# Mutating a minibinder against an MmcQ/YjbR family protein

The target was an MmcQ/YjbR family DNA-binding protein.

Target sequence: MSDSDTLRELALALPHTSERSSYGTPRFRVKDKLFARLKEDGVTAAIRMNMDQREVFCAAEPEKYHYTPHYAGSPMVLVTLAAVSREEMENLLLEAWLFVAPKRVRDEFAATLAANATTQE

Starting binder: QLIEYFERSVGFILRRAAKAARSRKVNRRLRRAIHRLAKRIVRRFIAIGRLIETEEEQEEYDRFLRIFRPHIERIYRRLRRQ

Predicted structure:
């Protein structure tokens, strides 16, 4: 299952991603755009998510995903880290990264995946 | 592979959409959210199709569509009954 170290490791593995701590909590950005942060409780992450997807995920798996009134109008979901696997965390962070990453960065990422597939054969 | 990457992402989202749609209590808000999410998935399929350059990629894409189309249809059928 996941914890704060898992969050940090997987977020920083994404291209052009940097970590900046503000007010004692890690924040992860792609080209200045926040896509994930650790909450002060150390066990919850706030991750960018399309609001329709958030409704679906919270309904499907309420033990993993929720949001509070503070976030109701914002495209963020609260994730219980201990409830999600490493693979699930990879998917969440990638979707969040894609949600906010500039087109040029997304295109470079796609090109990198194509090149790696060719090399690995 | 790029195609495998998108397939994993789509599968991740679709499994949650299907679970939400199986709820005995799907309200109007959740139904609209599931519907709009399905539209985003279709747009992603279209975008993936534009990236295909080889017969191998086309075969993988066609196989992916055959696997996931019934799941999308099942979601819509459940939404209509509610």
């Amino acid at each position: 299952m996941s914890d704060s170290d898992t969050l940090r490791e997987l977020a920083l593995a994404l291209p052009h991603t940097s970590e900046r701590s503000s007010y004692g909590t890690p924040r992860f950005r792609v080209k200045d755009k926040l896509f994930a942060r650790l909450k002060e409780d150390g066990v919850t992450a706030a991750i960018r998510m399309n609001m329709d997807q958030r409704e679906v995920f919270c309904a499907a798996e309420p033990e993993k995903y929720h949001y509070t009134p503070h976030y109701a109008g914002s495209p963020m979901v609260l994730v219980t880290l201990a409830a999600v696997s490493r693979e699930e965390m990879e998917n969440l962070l990638l979707e969040a990264w894609l949600f906010v990453a500039p087109k040029r960065v997304r295109d470079e990422f796609a090109a990198t995946l194509a090149a790696n597939a060719t090399t690995q054969e | 592979q790029l195609i495998e990457y998108f397939e994993r992402s789509v599968g991740f989202i679709l499994r949650r959409a299907a679970k939400a749609a199986r709820s005995r209590k799907v309200n109007r808000r959740l139904r609209r959210a599931i519907h709009r999410l399905a539209k985003r998935i279709v747009r992603r399929f279209i975008a993936i199709g534009r990236l295909i350059e080889t017969e191998e990629e086309q075969e993988e894409y066609d196989r992916f569509l055959r696997i996931f189309r019934p799941h999308i249809e099942r979601i819509y059928r459940r939404l209509r009954r509610q």

Binding was never measured; every structure and effect described here was computed.

## A to G at position 17, R to Y at 29, R to F at 44

In the starting binder, the first template, A17 on helix 1 grazed the target's V56. On helix 2, R29 formed a salt bridge with the target's E55 and hydrogen-bonded to its Y67, while R44 paired with its E95.

In terms of predicted binding, these mutations made the candidate far inferior to the template, and they were discarded. G17 still grazed the target, but neither aromatic residue found a lasting partner. Losing charge pairs with this acidic surface probably hurt, and glycine may have weakened the helix.

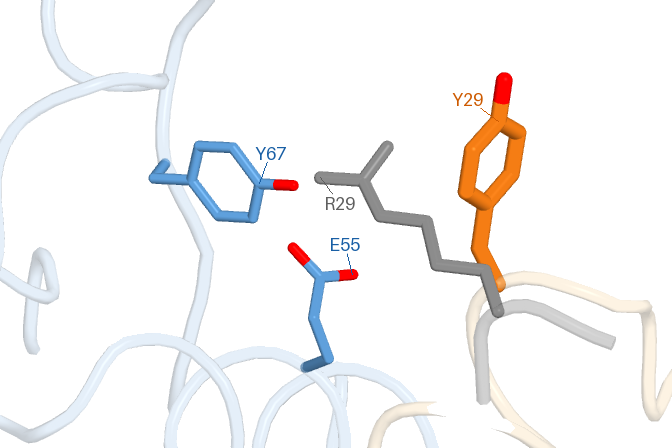
R to Y at position 29 beside the target's E55 and Y67, with the old side chain gray, the new one orange and target residues blue. These views use one predicted model apiece and draw its polar contacts as dashes; a bond that most other predictions lack is treated as absent in the text.

## S to N at position 9, L to F at 51, E to Q at 57

The binder's S9, on helix 1, hydrogen-bonded to the target's E95. L51 on helix 2 and E57 on helix 3 had no persistent target contacts.

After these mutations, the binder was expected to bind as before, so the template stayed. N9 rested against the target's L94, F51 reached its D107, A110 and A111, and Q57 skimmed its A114 and A115. Extra contact at the periphery apparently offered no net benefit.

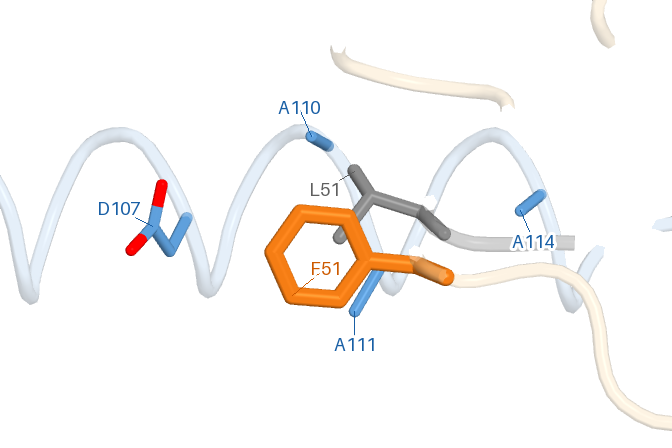
L to F at position 51, with the old binder overlaid on the new pose, near the target's D107, A110, A111 and A114.

## S to N at position 9, R to H at 16, I to L at 46

Besides S9, this candidate altered R16 on helix 1, which lay across the target's F57, A60 and E61 and formed salt bridges with its E61 and E88, close to its positively charged K64. The binder's I46, on helix 2, did not engage the target.

Predicted affinity was neither gained nor lost, and the template was retained. N9 kept the hydrogen bond, and L46 remained uninvolved. H16 preserved the packing and hydrogen-bonded to the target's E61, which also paired with the binder's K19. Relief from repulsion may have offset the loss of arginine's salt bridges.

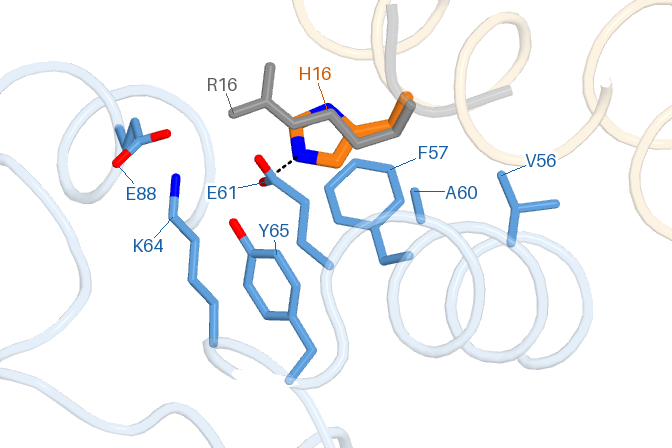
R to H at position 16 among the target's F57, A60, E61, K64 and E88.

## Q to G at position 1

Q1, at the binder's N-terminus, leaned against the target's A117.

This mutation left modelled binding on par with the template, and it was not adopted. G1 only brushed the target's L113 and A117, suggesting that the terminal side chain contributed little.

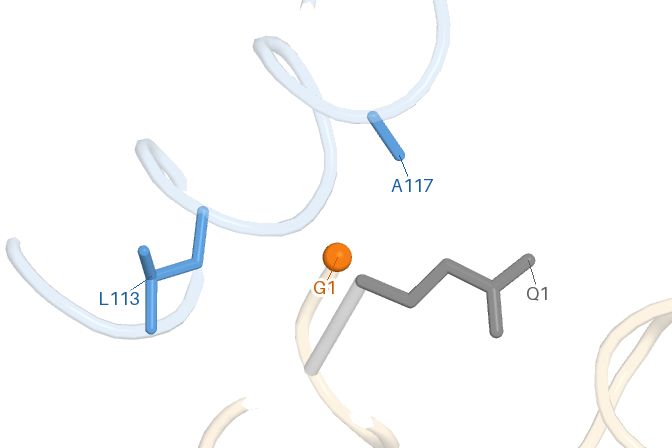
Q to G at position 1 near the target's L113 and A117.

## Q to A at position 1, S to K at 9, R to Y at 16

In the template, Q1 touched the target's A117, S9 bonded to its E95, and R16 bridged its E61 and E88.

After these mutations, the binder was predicted to bind more loosely, so they were dropped. A1 kept the terminal contact, K9 formed a salt bridge with the target's E95, and Y16 added packing with its Y65 and hydrogen bonds to its K64 and E88. These favorable-looking contacts did not explain the decline.

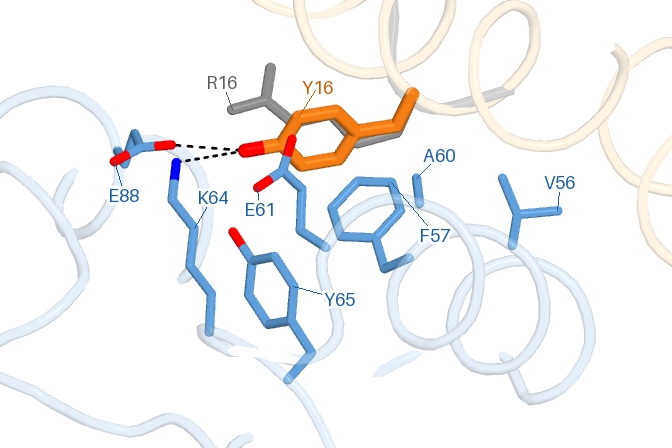
R to Y at position 16 with the target's F57, E61, K64, Y65 and E88.

## F to W at position 12, R to V at 16, L to T at 37

The binder's F12, on helix 1, nestled among the target's F57, E88, N91 and L92, a turn from R16 and its salt bridges. L37 on helix 2 covered the target's Q53 and V56.

Modelled affinity neither rose nor fell, and the template stood. W12 kept most of the aromatic packing, V16 touched only the target's F57, and T37 hydrogen-bonded to the backbone of its Q53. The binder's K19 picked up the target's E61, perhaps compensating for the arginine, which was evidently dispensable here.

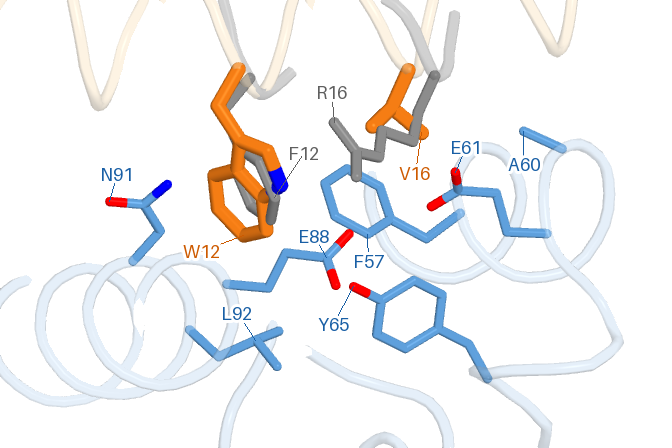
F to W at position 12 and R to V at 16, near the target's F57, E61, N91 and L92.

## Y to Q at position 5, R to H at 16, R to I at 40

Y5 on helix 1 sat on a hydrophobic patch formed by the target's L94, F109 and L113. R16 paired with the target's E61 and E88, and R40 on helix 2 lay against its N50.

In terms of computed binding, this candidate was inferior, and the template was kept. Q5 scarcely reached the target's F109, I40 disengaged, and H16 behaved as before. Since histidine had been tolerated earlier, the other mutations were likelier causes; polar glutamine is a poor cover for a greasy patch.

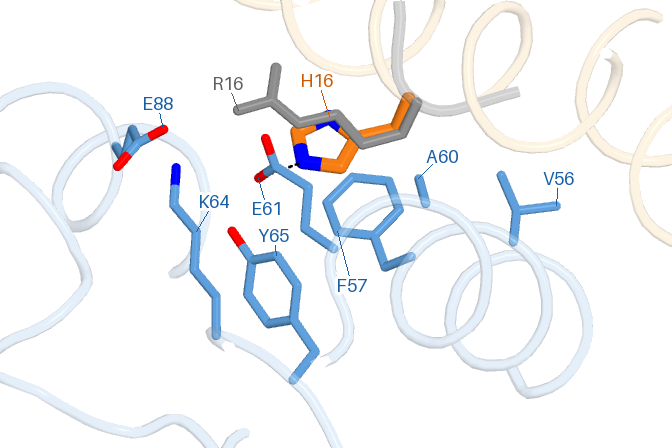
R to H at position 16 beside the target's F57, A60, E61 and E88.

## Y to F at position 5, F to Y at 12, R to H at 29

The binder's Y5 covered the hydrophobic patch, F12 sat between the target's F57 and L92, and R29 held its E55 and Y67.

With these mutations, the binder was predicted to bind as before, and none was kept. F5 contacted the target's L94 and L98, Y12 hydrogen-bonded to its Y65 and E88, and H29 hydrogen-bonded to its E55. Retaining the rings and a polar partner for the glutamate seemed sufficient.

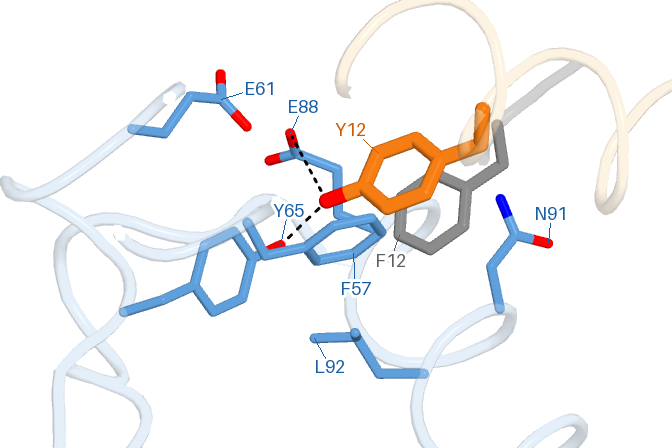
F to Y at position 12 among the target's F57, Y65, E88, N91 and L92.

## L to A at position 65

L65, on the binder's helix 3, made no sustained contact with the target.

As a result of this mutation, predicted affinity was gained, and the candidate became the template. A65 did not engage the target either, so contacts offered no explanation. The small, helix-favoring residue may have changed how the binder's helices settled together.

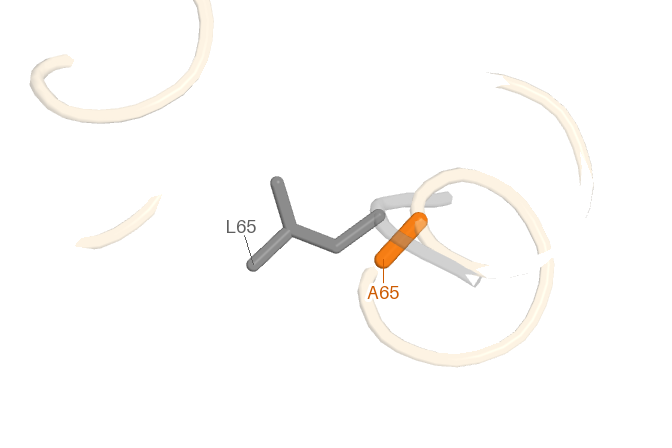
L to A at position 65, with no target residue near enough to be drawn.

## E to A at position 4, R to Q at 44, E to Q at 57

Of these binder residues, only R44 engaged the target, through its salt bridge with E95. E4 sat on helix 1 and E57 on helix 3.

The mutations were predicted to make the candidate a poorer binder than the new template, and they were rejected. None of the new residues held the target, and the binder's L2 slipped off the target's L113. The missing salt bridge was the most plausible cause, since glutamine has no charge to pair with glutamate.

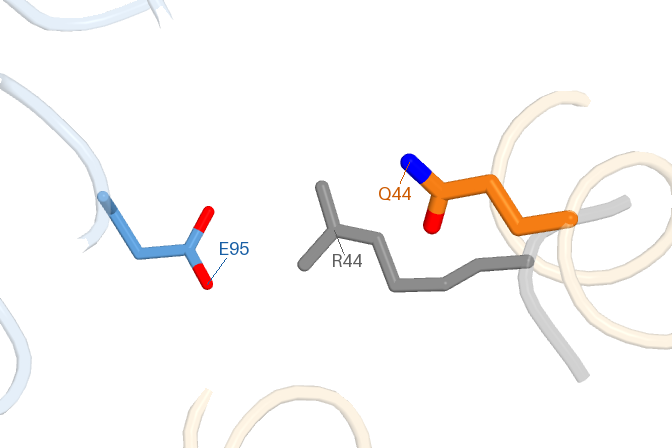
R to Q at position 44 opposite the target's E95.

## K to Q at position 19, A to K at 20, L to Y at 37

On helix 1, K19 touched the target's A60 and hydrogen-bonded to its backbone. The binder's A20 and L37 both met the target's V56, with L37 also against its Q53.

After these mutations, the binder was expected to bind far more loosely, leaving the template in place. No reliable bound arrangement emerged, so new contacts could not be assigned. Larger side chains at positions 20 and 37 may have crowded the target's V56.

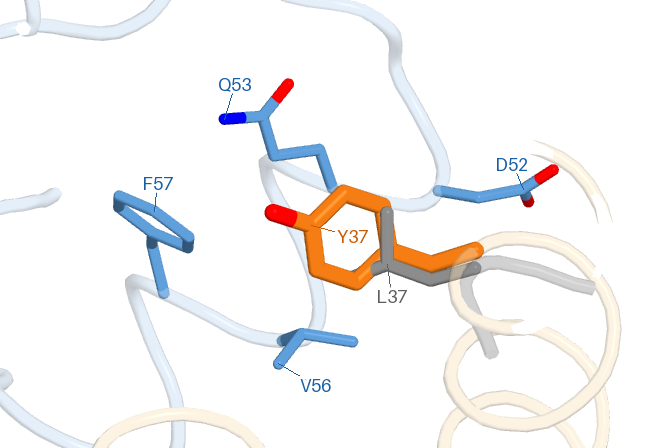
L to Y at position 37 near the target's D52, Q53, V56 and F57.

## Q to G at position 1, with A65 present

The binder's terminal Q1 still rested on the target's A117.

Expected affinity was neither gained nor lost, and the template kept glutamine. G1 skimmed the target's L113, A117 and Q120, again pointing to an undemanding position.

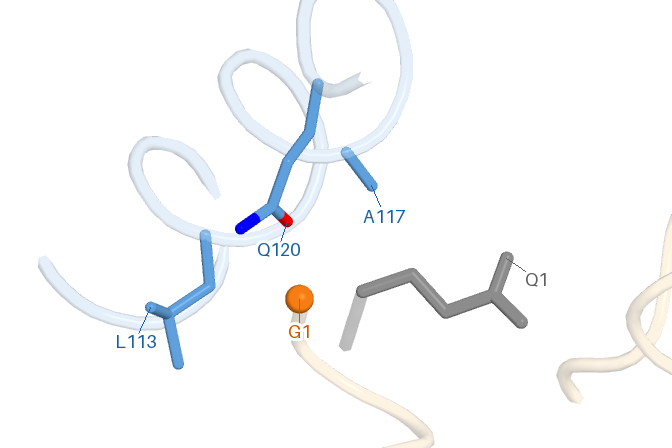
Q to G at position 1 beside the target's L113, A117 and Q120.

## F to L at position 12, A to V at 20, R to N at 40

The binder's F12 filled the site around the target's F57 and L92, A20 met its V56, and R40 hydrogen-bonded to its N50.

For modelled binding, this combination was inferior to the template, and it was set aside. L12 touched only the target's N91, V20 contacted its A59 and A60 instead of V56, and N40 lost contact. The binder's L2 and I34 also came away. Leucine probably filled the site less well than a ring, though each mutation could have contributed.

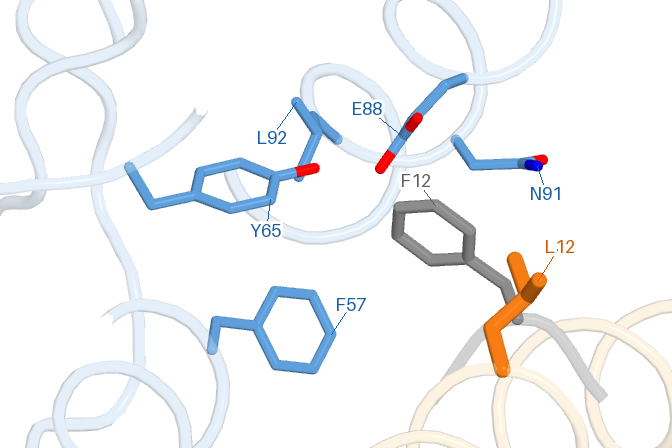
F to L at position 12 with the target's F57, E88, N91 and L92.

## Q to D at position 1, A to Q at 17, R to N at 44

In the template, Q1 touched the target's A117, A17 grazed its V56, and R44 paired with its E95.

After these mutations, the binder was predicted to bind much more weakly, so none was retained. D1 merely brushed the target's L113, and N44 had no partner. Q17 pressed on the target's V56, while the binder's I34 lost contact with it. Crowding there may have compounded the loss of the salt bridge.

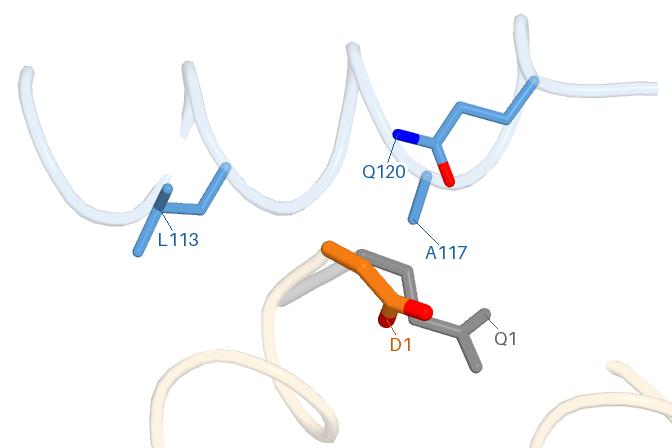
Q to D at position 1 near the target's L113, A117 and Q120.

## Y to L at position 5, R to H at 16, D to A at 62

The binder's Y5 spanned the target's L94, F109 and L113, and R16 bridged its E61 and E88. D62 on helix 3 had no regular target partner.

As a result of these mutations, predicted affinity was lost, and the template remained. H16 again bonded to the target's E61, and A62 stayed uninvolved. L5 reached the target's L94 and F109, but both it and the binder's L2 missed L113. Hydrophobicity without a broad ring may have been insufficient.

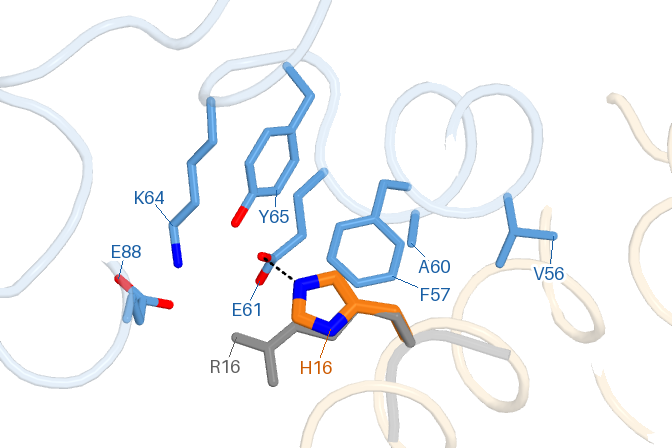
R to H at position 16 facing the target's F57, A60, E61 and K64.

## S to N at position 9, R to H at 16, E to Q at 53

The binder's S9 bonded to the target's E95, and R16 paired with its E61 and E88 near its K64. The binder's E53, in the loop after helix 2, had no stable target contact.

In terms of predicted binding, this candidate was superior, and it became the template. N9 lay against the target's L94, H16 hydrogen-bonded to its E61, and the binder's F6 joined the patch at the target's F109. The new glutamine remained unengaged, though removing a negative charge may have suited the acidic target. N9 and H16 had appeared together earlier without benefit, but with a different template and third mutation, so credit could not be assigned.

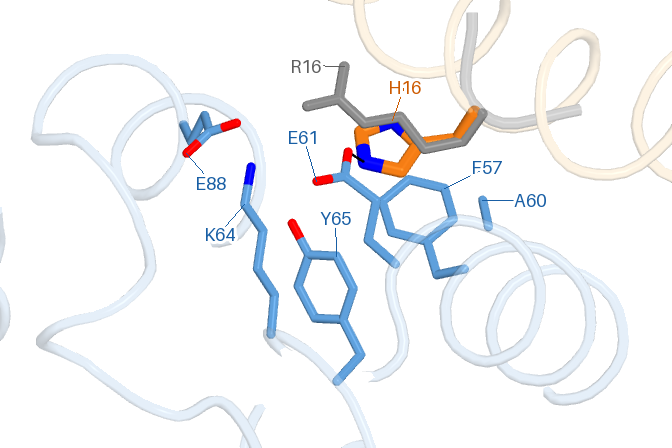
R to H at position 16 alongside the target's F57, A60, E61, K64 and E88.

## N to Q at position 9

The template's N9 rested on the target's L94.

After this mutation, the binder was expected to bind as before, and asparagine was kept. The longer Q9 also reached the target's N91 and hydrogen-bonded to its backbone, while the binder's R8 formed a salt bridge with the target's E90. These exposed polar bonds may have done little more than replace bonds to water.

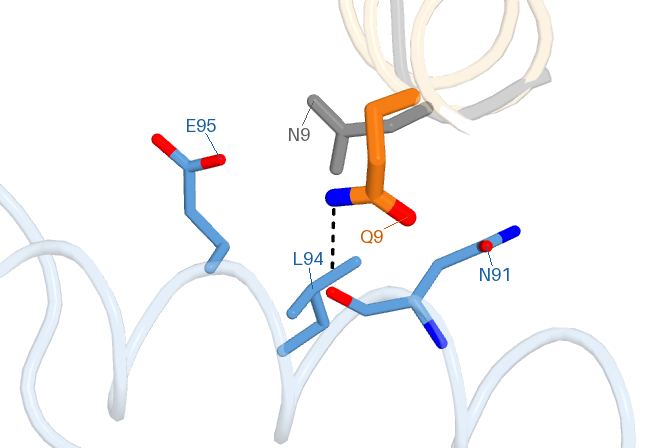
N to Q at position 9 near the target's N91, L94 and E95.

## R to T at position 8

R8 on helix 1 made only glancing contact with the target's E87 and N91.

As a result of this mutation, computed affinity was lost, so arginine stayed. T8 grazed the same residues, but the binder's H16 lost its hydrogen bond to the target's E61. Local contacts did not explain the decline; threonine's weaker helix preference, or the loss of positive charge near glutamates, might.

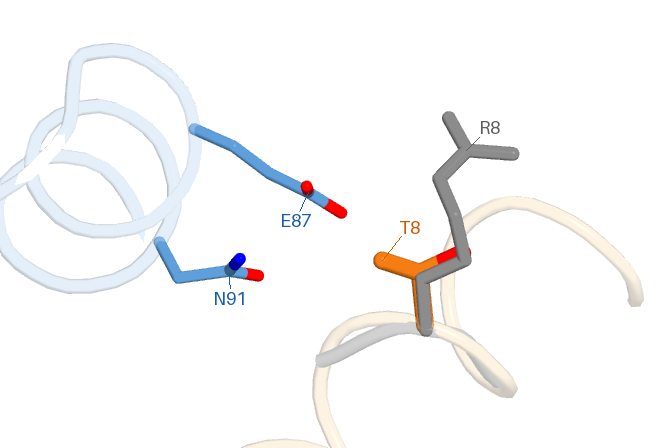
R to T at position 8 beside the target's E87 and N91.

## The resulting binder and the target's preferences

The best design carried S to N at position 9, R to H at 16, E to Q at 53 and L to A at 65. It was predicted to bind far better than the starting binder, with a confidently modelled interface.

Final binder: QLIEYFERNVGFILRHAAKAARSRKVNRRLRRAIHRLAKRIVRRFIAIGRLIQTEEEQEEYDRFARIFRPHIERIYRRLRRQ

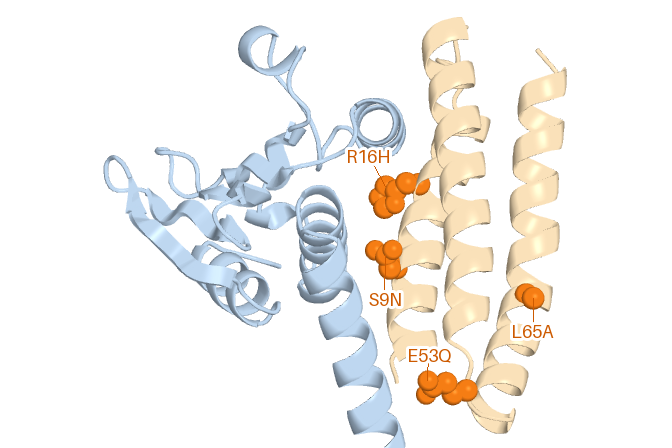
The whole final complex, with the target pale blue, the binder pale orange and the side chains that differ from the start as orange spheres.

Binder helices 1 and 2 carried the interface. The predictions favored aromatic rings at binder position 5, over the target's L94, F109 and L113, and at position 12, against its F57. Around the target's V56, they favored keeping the binder's small A17 and A20 and its hydrophobic L30, I34 and L37, although threonine was tolerated at 37.

They also favored arginines facing the acidic and polar surface: binder R44 at the target's E95, R40 near its N50, and R8 near its E87. Binder position 29 accepted arginine or histidine opposite the target's E55, position 16 accepted histidine or valine as well as arginine, and position 9 accepted neutral polar residues. The binder's A65 was predicted to help without touching the target.

The predictions argued against removing those rings, replacing R8, R40 or R44, or adding bulk near the target's V56. Apart from R8, these warnings came from combined mutations and remained inferences.